The starting design was a helical minibinder of 77 residues, modelled against a DUF4365 domain-containing protein from Gammaproteobacteria.

Target sequence: MKTFRDLYIQLNGVNTETFTQKLESQTNSIWVRRKDKEEIASGEEHFMCFEAVKNDTIMPVALFLFPYSDAETWWVSNIVPTEQNELTHDQYNDALISFNEQIIQPAIIDTPITAQLTSDVITVASVAGIEVENALKRFSKLANKSTGTSHPSDQKRWFEFLTMAHHAHAKLDVNLIIHTLRELGWSGERAYELGLQFEFAESLLSYVQEQ

Starting design: MSELFREFDEAYRRVGDLDVFLERLEEFLPSTMVSRLRKQIRSRGFSSSEAVRFIFFALVVYFEDADEIREFLERLR

Backbone model:
């Protein structure tokens, strides 16, 4: 399933001021730092704002970098349009790739700083592990797609998947489950019904486990 | 904290529920912006006060200047 990418940056012992100075030194005709916006948002410099001005390669956008948890990890947290109503996944991801290639990568050359760009595709395996994905695929392969989980054997395999997904402590989005089932040949109506069952089961299993 | 952030935080506190507040914001902001904010708040485990500050940063980035943010806050009333 197509998703928005994230960009994570580990400072690996480089102090915040050195990092921010390195990023600013890489500003160019596309990406400019908006210190005026940073001043509106913060009494402390825990936040950087960059804008992509009008250009031929990416949509005009703005983004901010924010410390993720312990000030050693930074994150490009959101990319927002400045001249249009919405960004597609591709427009969002192209802007993030541009920022990484033009600002982050040049700034971190010859430093211990590392940056990691996540995938633009999300799968059950990528969120919950291959074993959970295989349980879903095994259910899907053997189930009668006309009746869903009506047959006891199909229901048993469905329950096996649901319990494995719960025990993986994965934050599985119901839309990912529906999307995956549709790719495996389920009708939109049946995939949606199974998605509702997944949400119900996760709520029930969480309640029982908290006892 | 800036005075503008205090005005924004006050708008949140009149609602008192983060999910309801984000639904209200979605009436005026791009849907992808708000959906990304929801996901990011959840994945980082922000408290409500941390989430409100994080959303405020997104507004600062989205709008041209402080005057536009004030106009937006009046529309939320």
């Amino acid at each position: 399933m197509k998703t928005f990418r994230d960009l994570y940056i580990q400072l690996n012992g480089v102090n915040t001021e050195t990092f921010t100075q390195k990023l600013e030194s890489q500003t160019n005709s596309i990406w400019v730092r908006r210190k005026d916006k940073e001043e509106i948002a913060s009494g402390e410099e825990h936040f950087m704002c960059f804008e992509a001005v009008k250009n031929d390669t990416i949509m005009p956008v703005a983004l901010f970098l924010f410390p993720y948890s312990d000030a050693e990890t930074w994150w490009v947290s959101n990319i927002v349009p400045t001249e249009q109503n919405e960004l597609t996944h591709d427009q969002y991801n192209d802007a993030l790739i541009s920022f990484n290639e033009q600002i982050i990568q040049p700034a971190i050359i010859d430093t211990p700083i590392t940056a990691q760009l996540t995938s633009d595709v999300i799968t059950v395996a990528s969120v919950a592990g291959i074993e959970v994905e295989n349980a879903l695929k095994r259910f899907s392969k053997l189930a009668n797609k006309s009746t869903g989980t009506s047959h006891p054997s199909d229901q048993k395999r469905w329950f096996e998947f649901l319990t494995m997904a719960h025990h993986a402590h994965a934050k599985l989005d119901v839309n990912l489950i529906i999307h995956t089932l549709r790719e495996l040949g389920w009708s939109g109506e049946r995939a949606y019904e199974l998605g509702l069952q997944f949400e119900f089961a996760e709520s029930l299993l969480s309640y029982v486990q908290e006892q | 904290m800036s005075e503008l952030f205090r005005e924004f935080d006050e708008a949140y506190r009149r609602v008192g529920d983060l999910d309801v507040f984000l639904e209200r914001l979605e009436e005026f902001l791009p849907s992808t912006m708000v959906s990304r904010l929801r996901k990011q708040i959840r994945s980082r485990g922000f408290s409500s006060s941390e989430a409100v500050r994080f959303i405020f940063f997104a507004l600062v980035v989205y709008f041209e200047d402080a005057d536009e943010i004030r106009e937006f806050l009046e529309r939320l009333r």

All structures and outcomes described here were computed, and none was measured experimentally.

Two binder helices formed most of the interface. On helix 3, Thr32 hydrogen-bonded to target Glu86, Arg36 formed a salt bridge with target Asp6, and Gln40 and Arg44 lay against target Trp75. Helix 4 presented a hydrophobic face, including Phe57 and Val61, to a patch around target Phe47, Phe64 and Phe66. Each variant was made from, and compared with, the best design so far, termed the template.

## Phe57 to Asp

Changing binder Phe57 to Asp gave a variant predicted to bind far worse. The ring had touched target Ala41, Phe47, Phe64 and Phe66; aspartate reached only Phe64, and the binder shifted. A carboxylate was probably costly to bury in this nonpolar patch.

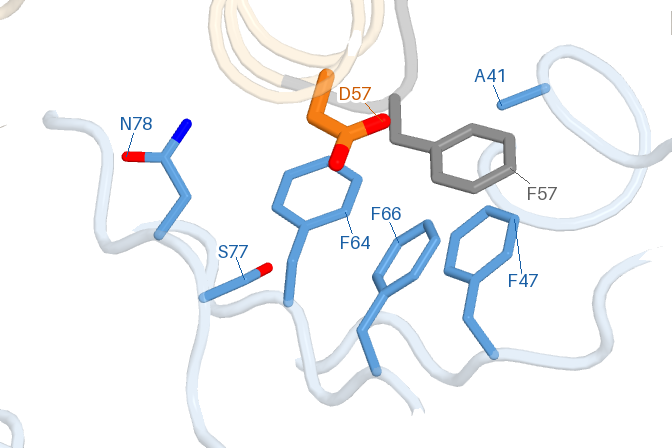
Phe57 to Asp, with the old side chain gray, the new one orange and target residues, including Phe47, Phe64 and Phe66, blue. Only one of the repeated predictions is pictured each time, with dashes for its possible hydrogen bonds; the discussion ignores those that don't recur across predictions.

## Ile69 to Phe

Ile69 to Phe, on binder helix 5, left predicted binding about the same. Isoleucine had only grazed target Ile40, and phenylalanine found no consistent partner, suggesting a peripheral position.

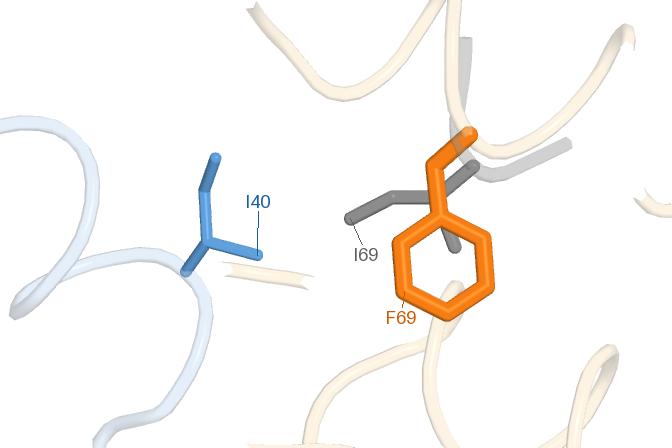
Ile69 to Phe beside target Ile40.

## Phe57 to Leu

The variant carrying Phe57 to Leu was predicted to bind better and became the template. Leucine retained target Phe47 and Phe64 while giving up Ala41 and Phe66. A smaller side chain that remained hydrophobic may have fitted more comfortably among the target's rings.

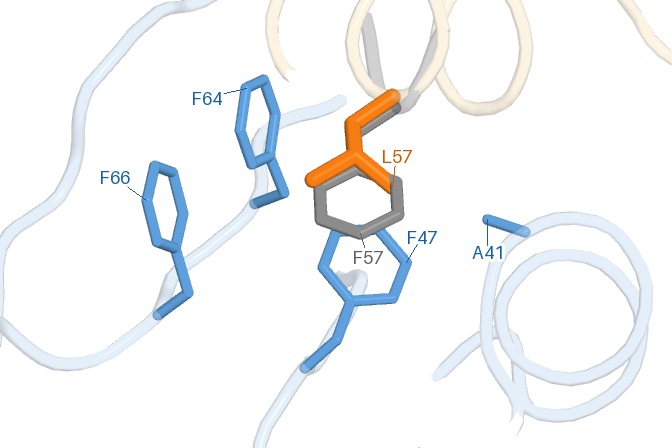
Phe57 to Leu with target Ala41, Phe47, Phe64 and Phe66.

## Gln40 to Lys

With Gln40 to Lys on helix 3, the design was predicted to bind far worse. Glutamine had rested on target Trp75 and Ser77, bonding to the latter's backbone. Lysine instead bonded to target Tyr92 in a shifted pose, and binder Ser31 and Thr32 lost their backbone bonds to target Glu86. This template apparently could not accommodate the longer, charged side chain in place.

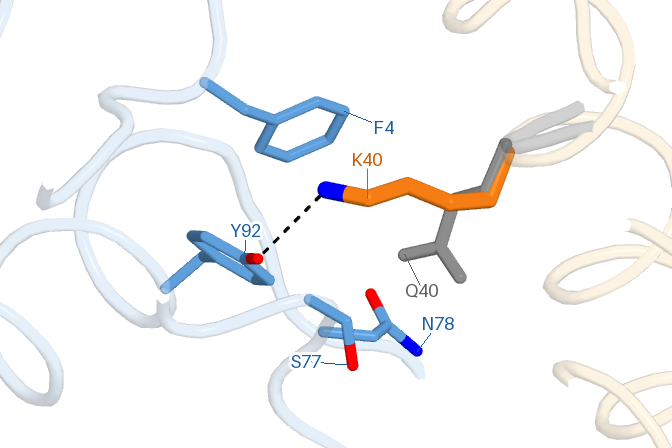
Gln40 to Lys near target Ser77 and Tyr92, with the old binder laid onto the new pose.

## Arg44 to His and Val61 to Ala

Together, Arg44 to His and Val61 to Ala yielded better predicted binding, and both were carried forward. Histidine kept arginine's packing against target Tyr68 and Trp75 and added a hydrogen bond to Tyr68. On helix 4, alanine lost target Cys49 and Leu63 but preserved contact with Ala62 and Phe64 and the backbone bond to Lys37. Either the new bond or reduced crowding could have helped; this variant did not separate them.

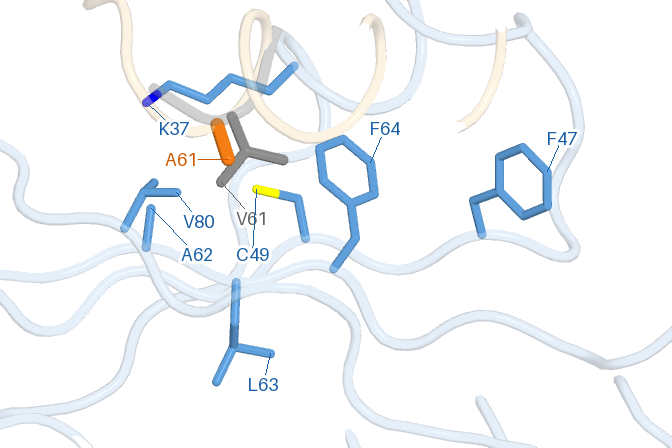
Val61 to Ala among target Lys37, Cys49, Ala62 and Phe64.

## Arg36 to Pro

The Arg36 to Pro variant was predicted to bind worse. Proline touched target Phe4 and Tyr92 but forfeited arginine's salt bridge to Asp6 and hydrogen bonds to Tyr92 and the Arg5 backbone. Binder Lys39 took over the salt bridge, apparently without fully compensating. Proline, lacking an amide hydrogen, may also have strained helix 3.

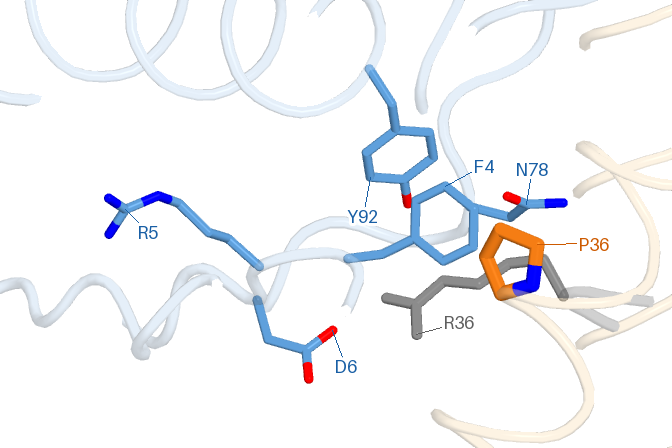
Arg36 to Pro with target Phe4, Arg5, Asp6 and Tyr92.

## Gln40 to Glu and Glu64 to Tyr

Predicted binding was far worse when Gln40 to Glu accompanied Glu64 to Tyr. Glu40 still met target Trp75 but brought negative charge close to target Asp6. In the loop after helix 4, Tyr64 kept the backbone bond to target Arg34 but lost the salt bridge. Either electrostatic change could have been responsible.

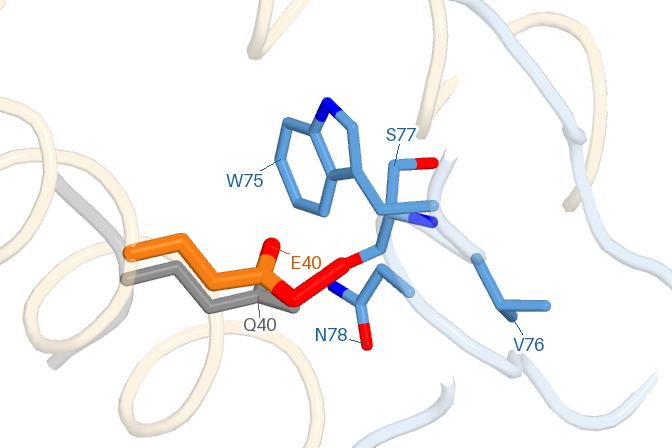
Gln40 to Glu beside target Trp75, Ser77 and Asn78.

## Gly45 to Arg

Substituting Gly45 to Arg in a binder loop made little difference to predicted binding. Glycine had no stable contact, whereas arginine approached the similarly charged target Lys171, and binder Ser43 lost its backbone bond to that lysine. Solvent may have screened the repulsion.

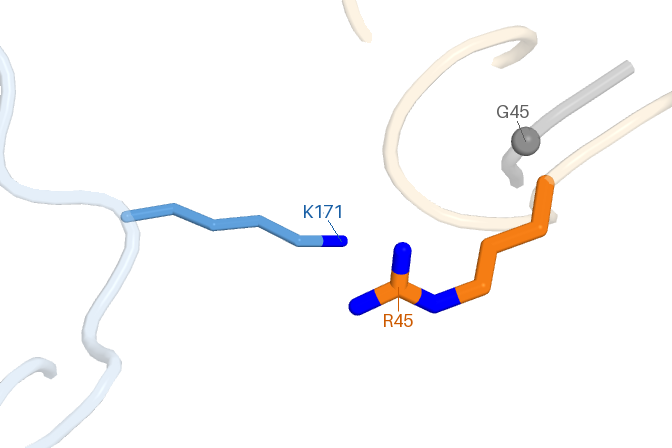
Gly45 to Arg near target Lys171.

## Pro30 to His and His44 to Met

A variant combining Pro30 to His with His44 to Met was predicted to bind far worse. It could not be placed reliably on the target, so its contacts offered no explanation. In the template, loop residue Pro30 had brushed target Pro81, Asn85 and Glu86, and His44 had hydrogen-bonded to target Tyr68. Losing either the loop's rigidity or that bond might have mattered.

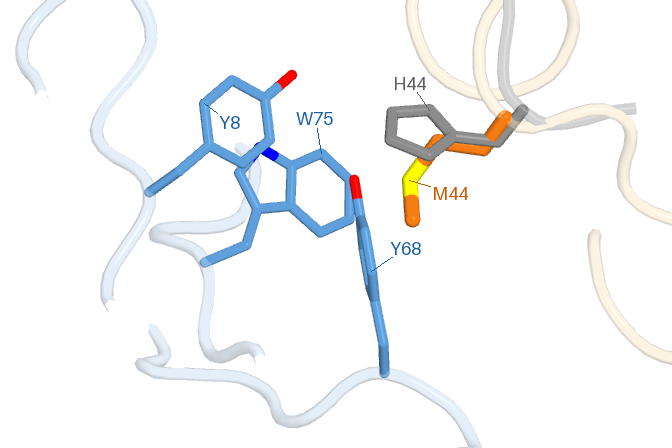
His44 to Met near target Tyr68 and Trp75, with the variant laid onto the earlier design's pose.

## Thr32 to Ser

After Thr32 to Ser, the binder was predicted to bind about as well as before. Serine preserved both backbone and side-chain hydrogen bonds to target Glu86, though not the packing against it. Threonine's methyl group therefore seemed dispensable.

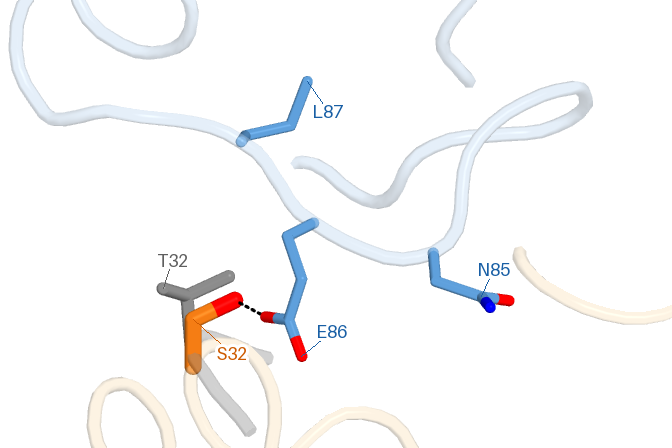
Thr32 to Ser with target Asn85, Glu86 and Leu87.

## Thr32 to Lys and Met33 to Tyr

Pairing Thr32 to Lys with Met33 to Tyr made predicted binding far worse. Threonine had held target Glu86, while methionine had touched target Val80 and made a backbone bond to Asn78. Neither replacement kept a lasting contact, and the binder moved. Added bulk at this end of helix 3 was a plausible cause, though neither substitution was tested alone.

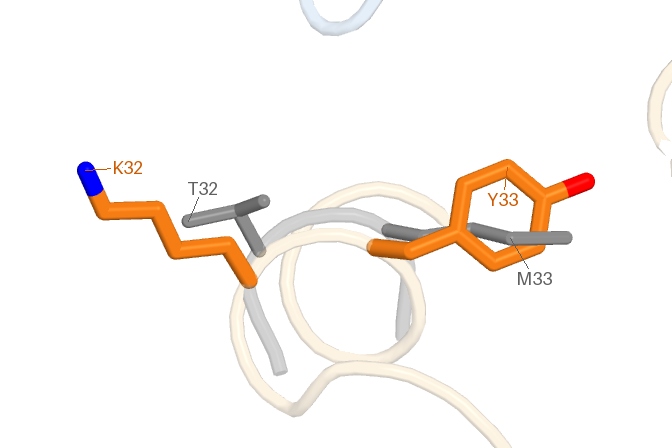
Thr32 to Lys and Met33 to Tyr, with the old binder laid onto the new pose and no target residue near enough to draw.

## Thr32 to Ser and His44 to Asn

Thr32 to Ser with His44 to Asn produced essentially no change in predicted binding. Serine again bonded to target Glu86. Asparagine lost histidine's contact with target Trp75 but kept the hydrogen bond to Tyr68, suggesting that a compact polar residue could serve here without a ring.

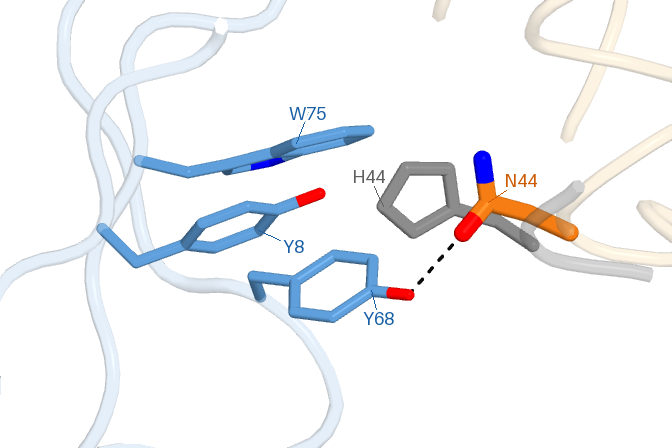
His44 to Asn with target Tyr8, Tyr68 and Trp75.

## Gln40 to Lys revisited

On the template containing His44 and Ala61, Gln40 to Lys was predicted to bind better, and it was retained. Glutamine had lain against target Trp75 and Asn78. Lysine formed a salt bridge with target Asp6 and hydrogen bonds to the target backbone at Phe4, Arg5 and Ser77, a setting well suited to an ammonium group, although the backbone bonds to target Glu86 were lost.

The same substitution had been strongly unfavorable alongside Arg44 and Val61. One or both of the intervening substitutions presumably allowed lysine to reach this site.

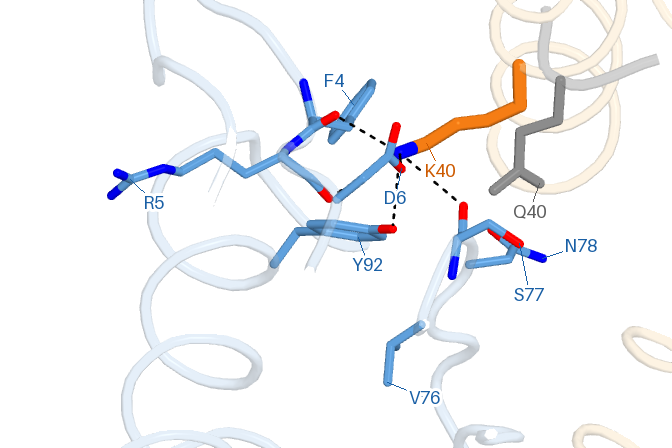
Gln40 to Lys among target Phe4, Arg5, Asp6 and Ser77.

## Arg36 to Pro revisited

Introduced alongside Lys40, Arg36 to Pro gave a design predicted to bind far worse. Packing against target Phe4 and Tyr92 survived, but the hydrogen bond to the target Ile79 backbone did not. Binder Lys40 also lost its bonds to target Phe4 and Ser77, so the disturbance seemed to extend a turn along the helix.

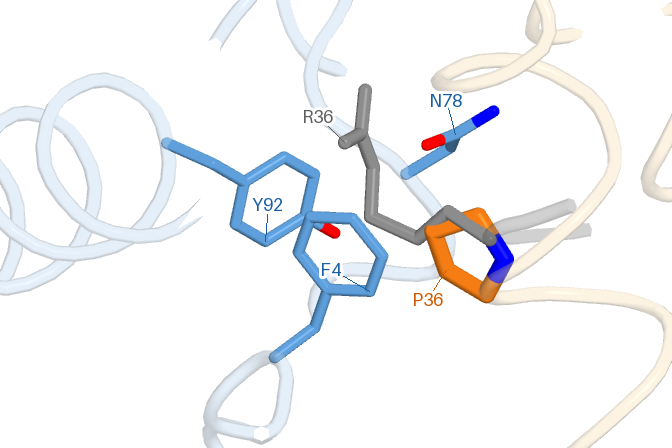
Arg36 to Pro near target Phe4, Asn78 and Tyr92, with the old binder laid onto the new pose.

## Gly45 to Arg revisited

Gly45 to Arg was again roughly neutral for predicted binding. Unlike glycine, arginine leaned on target Lys171, where the added packing may have offset the proximity of like charges.

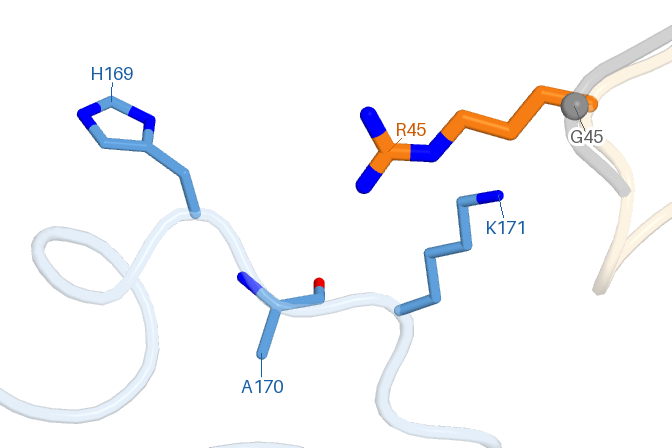
Gly45 to Arg beside target His169, Ala170 and Lys171.

## Arg36 to Gly and Ala58 to Glu

The double variant Arg36 to Gly and Ala58 to Glu was predicted to bind far worse. Glycine surrendered arginine's contacts with target Phe4, Ile79 and Tyr92, and binder Lys40 lost bonds to the target backbone. On helix 4, Glu58 gained hydrogen bonds to target Ser77 and Asn78 where alanine had made scant contact. Losing Arg36 fitted the proline results, but a cost of burying glutamate could not be excluded.

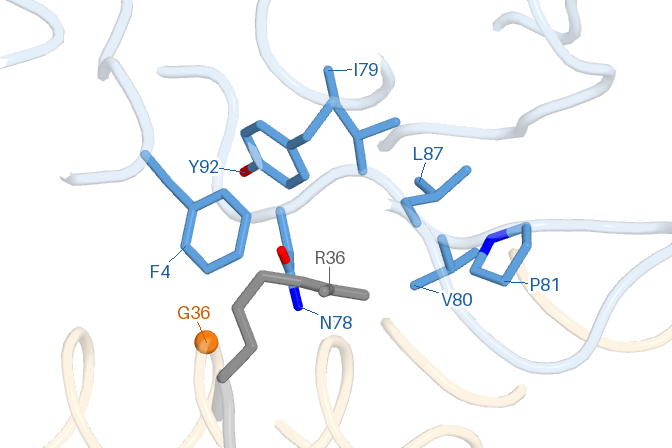
Arg36 to Gly with target Phe4, Asn78, Ile79 and Tyr92.

## Ala61 to Val

Reverting Ala61 to Val led to far worse predicted binding. Valine added contact with target Val80 but lost the backbone bond to target Lys37, which passed to binder Val60. Binder Glu64 also lost its bonds to target Arg34. The branched side chain probably crowded this site, supporting a preference for alanine in this template.

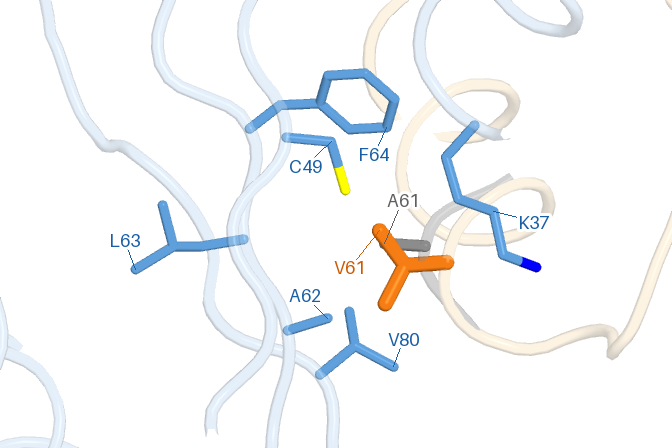
Ala61 to Val among target Lys37, Ala62, Phe64 and Val80.

## Leu37 to Asn

With Leu37 to Asn, the binder was predicted to bind worse. Both residues only skimmed target Asn78, so direct contact did not explain the result. Binder Arg36 and Lys40 lost bonds to the target backbone, perhaps because asparagine supported helix 3 less well.

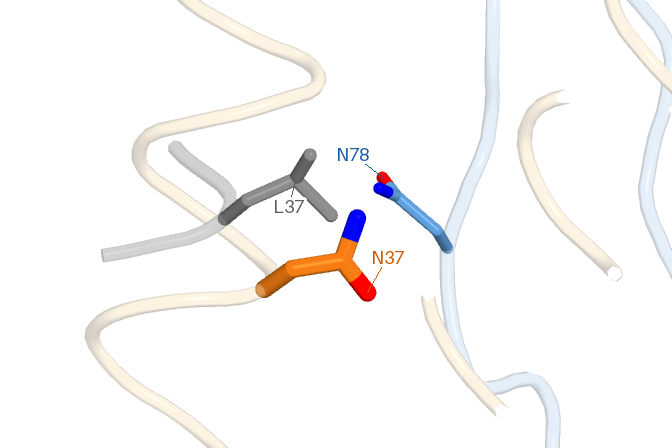
Leu37 to Asn beside target Asn78.

## The resulting interface

The best design overall combined Phe57 to Leu, Arg44 to His, Val61 to Ala and Gln40 to Lys. It was predicted to bind far better than the starting design, with a confidently modelled interface.

Final design: MSELFREFDEAYRRVGDLDVFLERLEEFLPSTMVSRLRKKIRSHGFSSSEAVRFIFLALVAYFEDADEIREFLERLR

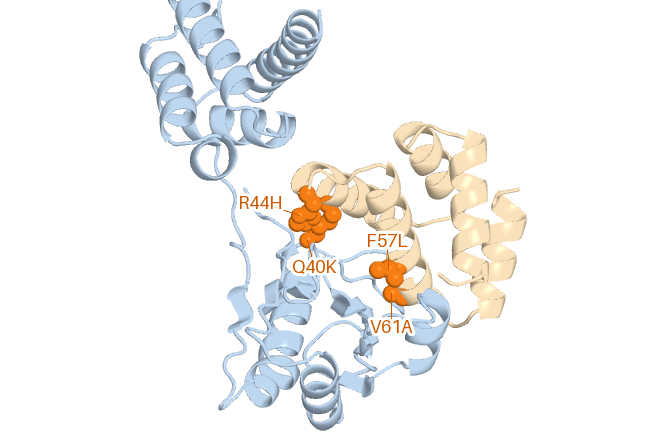
The final complex, with the target pale blue, the binder pale orange and side chains that differ from the start as orange spheres.

On binder helix 4, the predictions favored hydrophobic residues of modest size: leucine at 57 against target Phe47, Phe64 and Phe66, and alanine at 61 against target Ala62 and Phe64, with Glu64 of the following binder loop paired to target Arg34. On helix 3, they favored arginine at 36, leucine at 37 and a compact hydrogen-bonding residue such as histidine or asparagine at 44. Lysine at 40, facing target Asp6, was favored only once His44 and Ala61 were present. Threonine or serine served at 32, and positions 45 and 69 were indifferent to the substitutions tried.

The predictions disfavored aspartate at 57, proline at 36, asparagine at 37 and a return to valine at 61. Less certainly, because the evidence came from paired substitutions, they also argued against an acid at 40 and bulky residues at 32 and 33.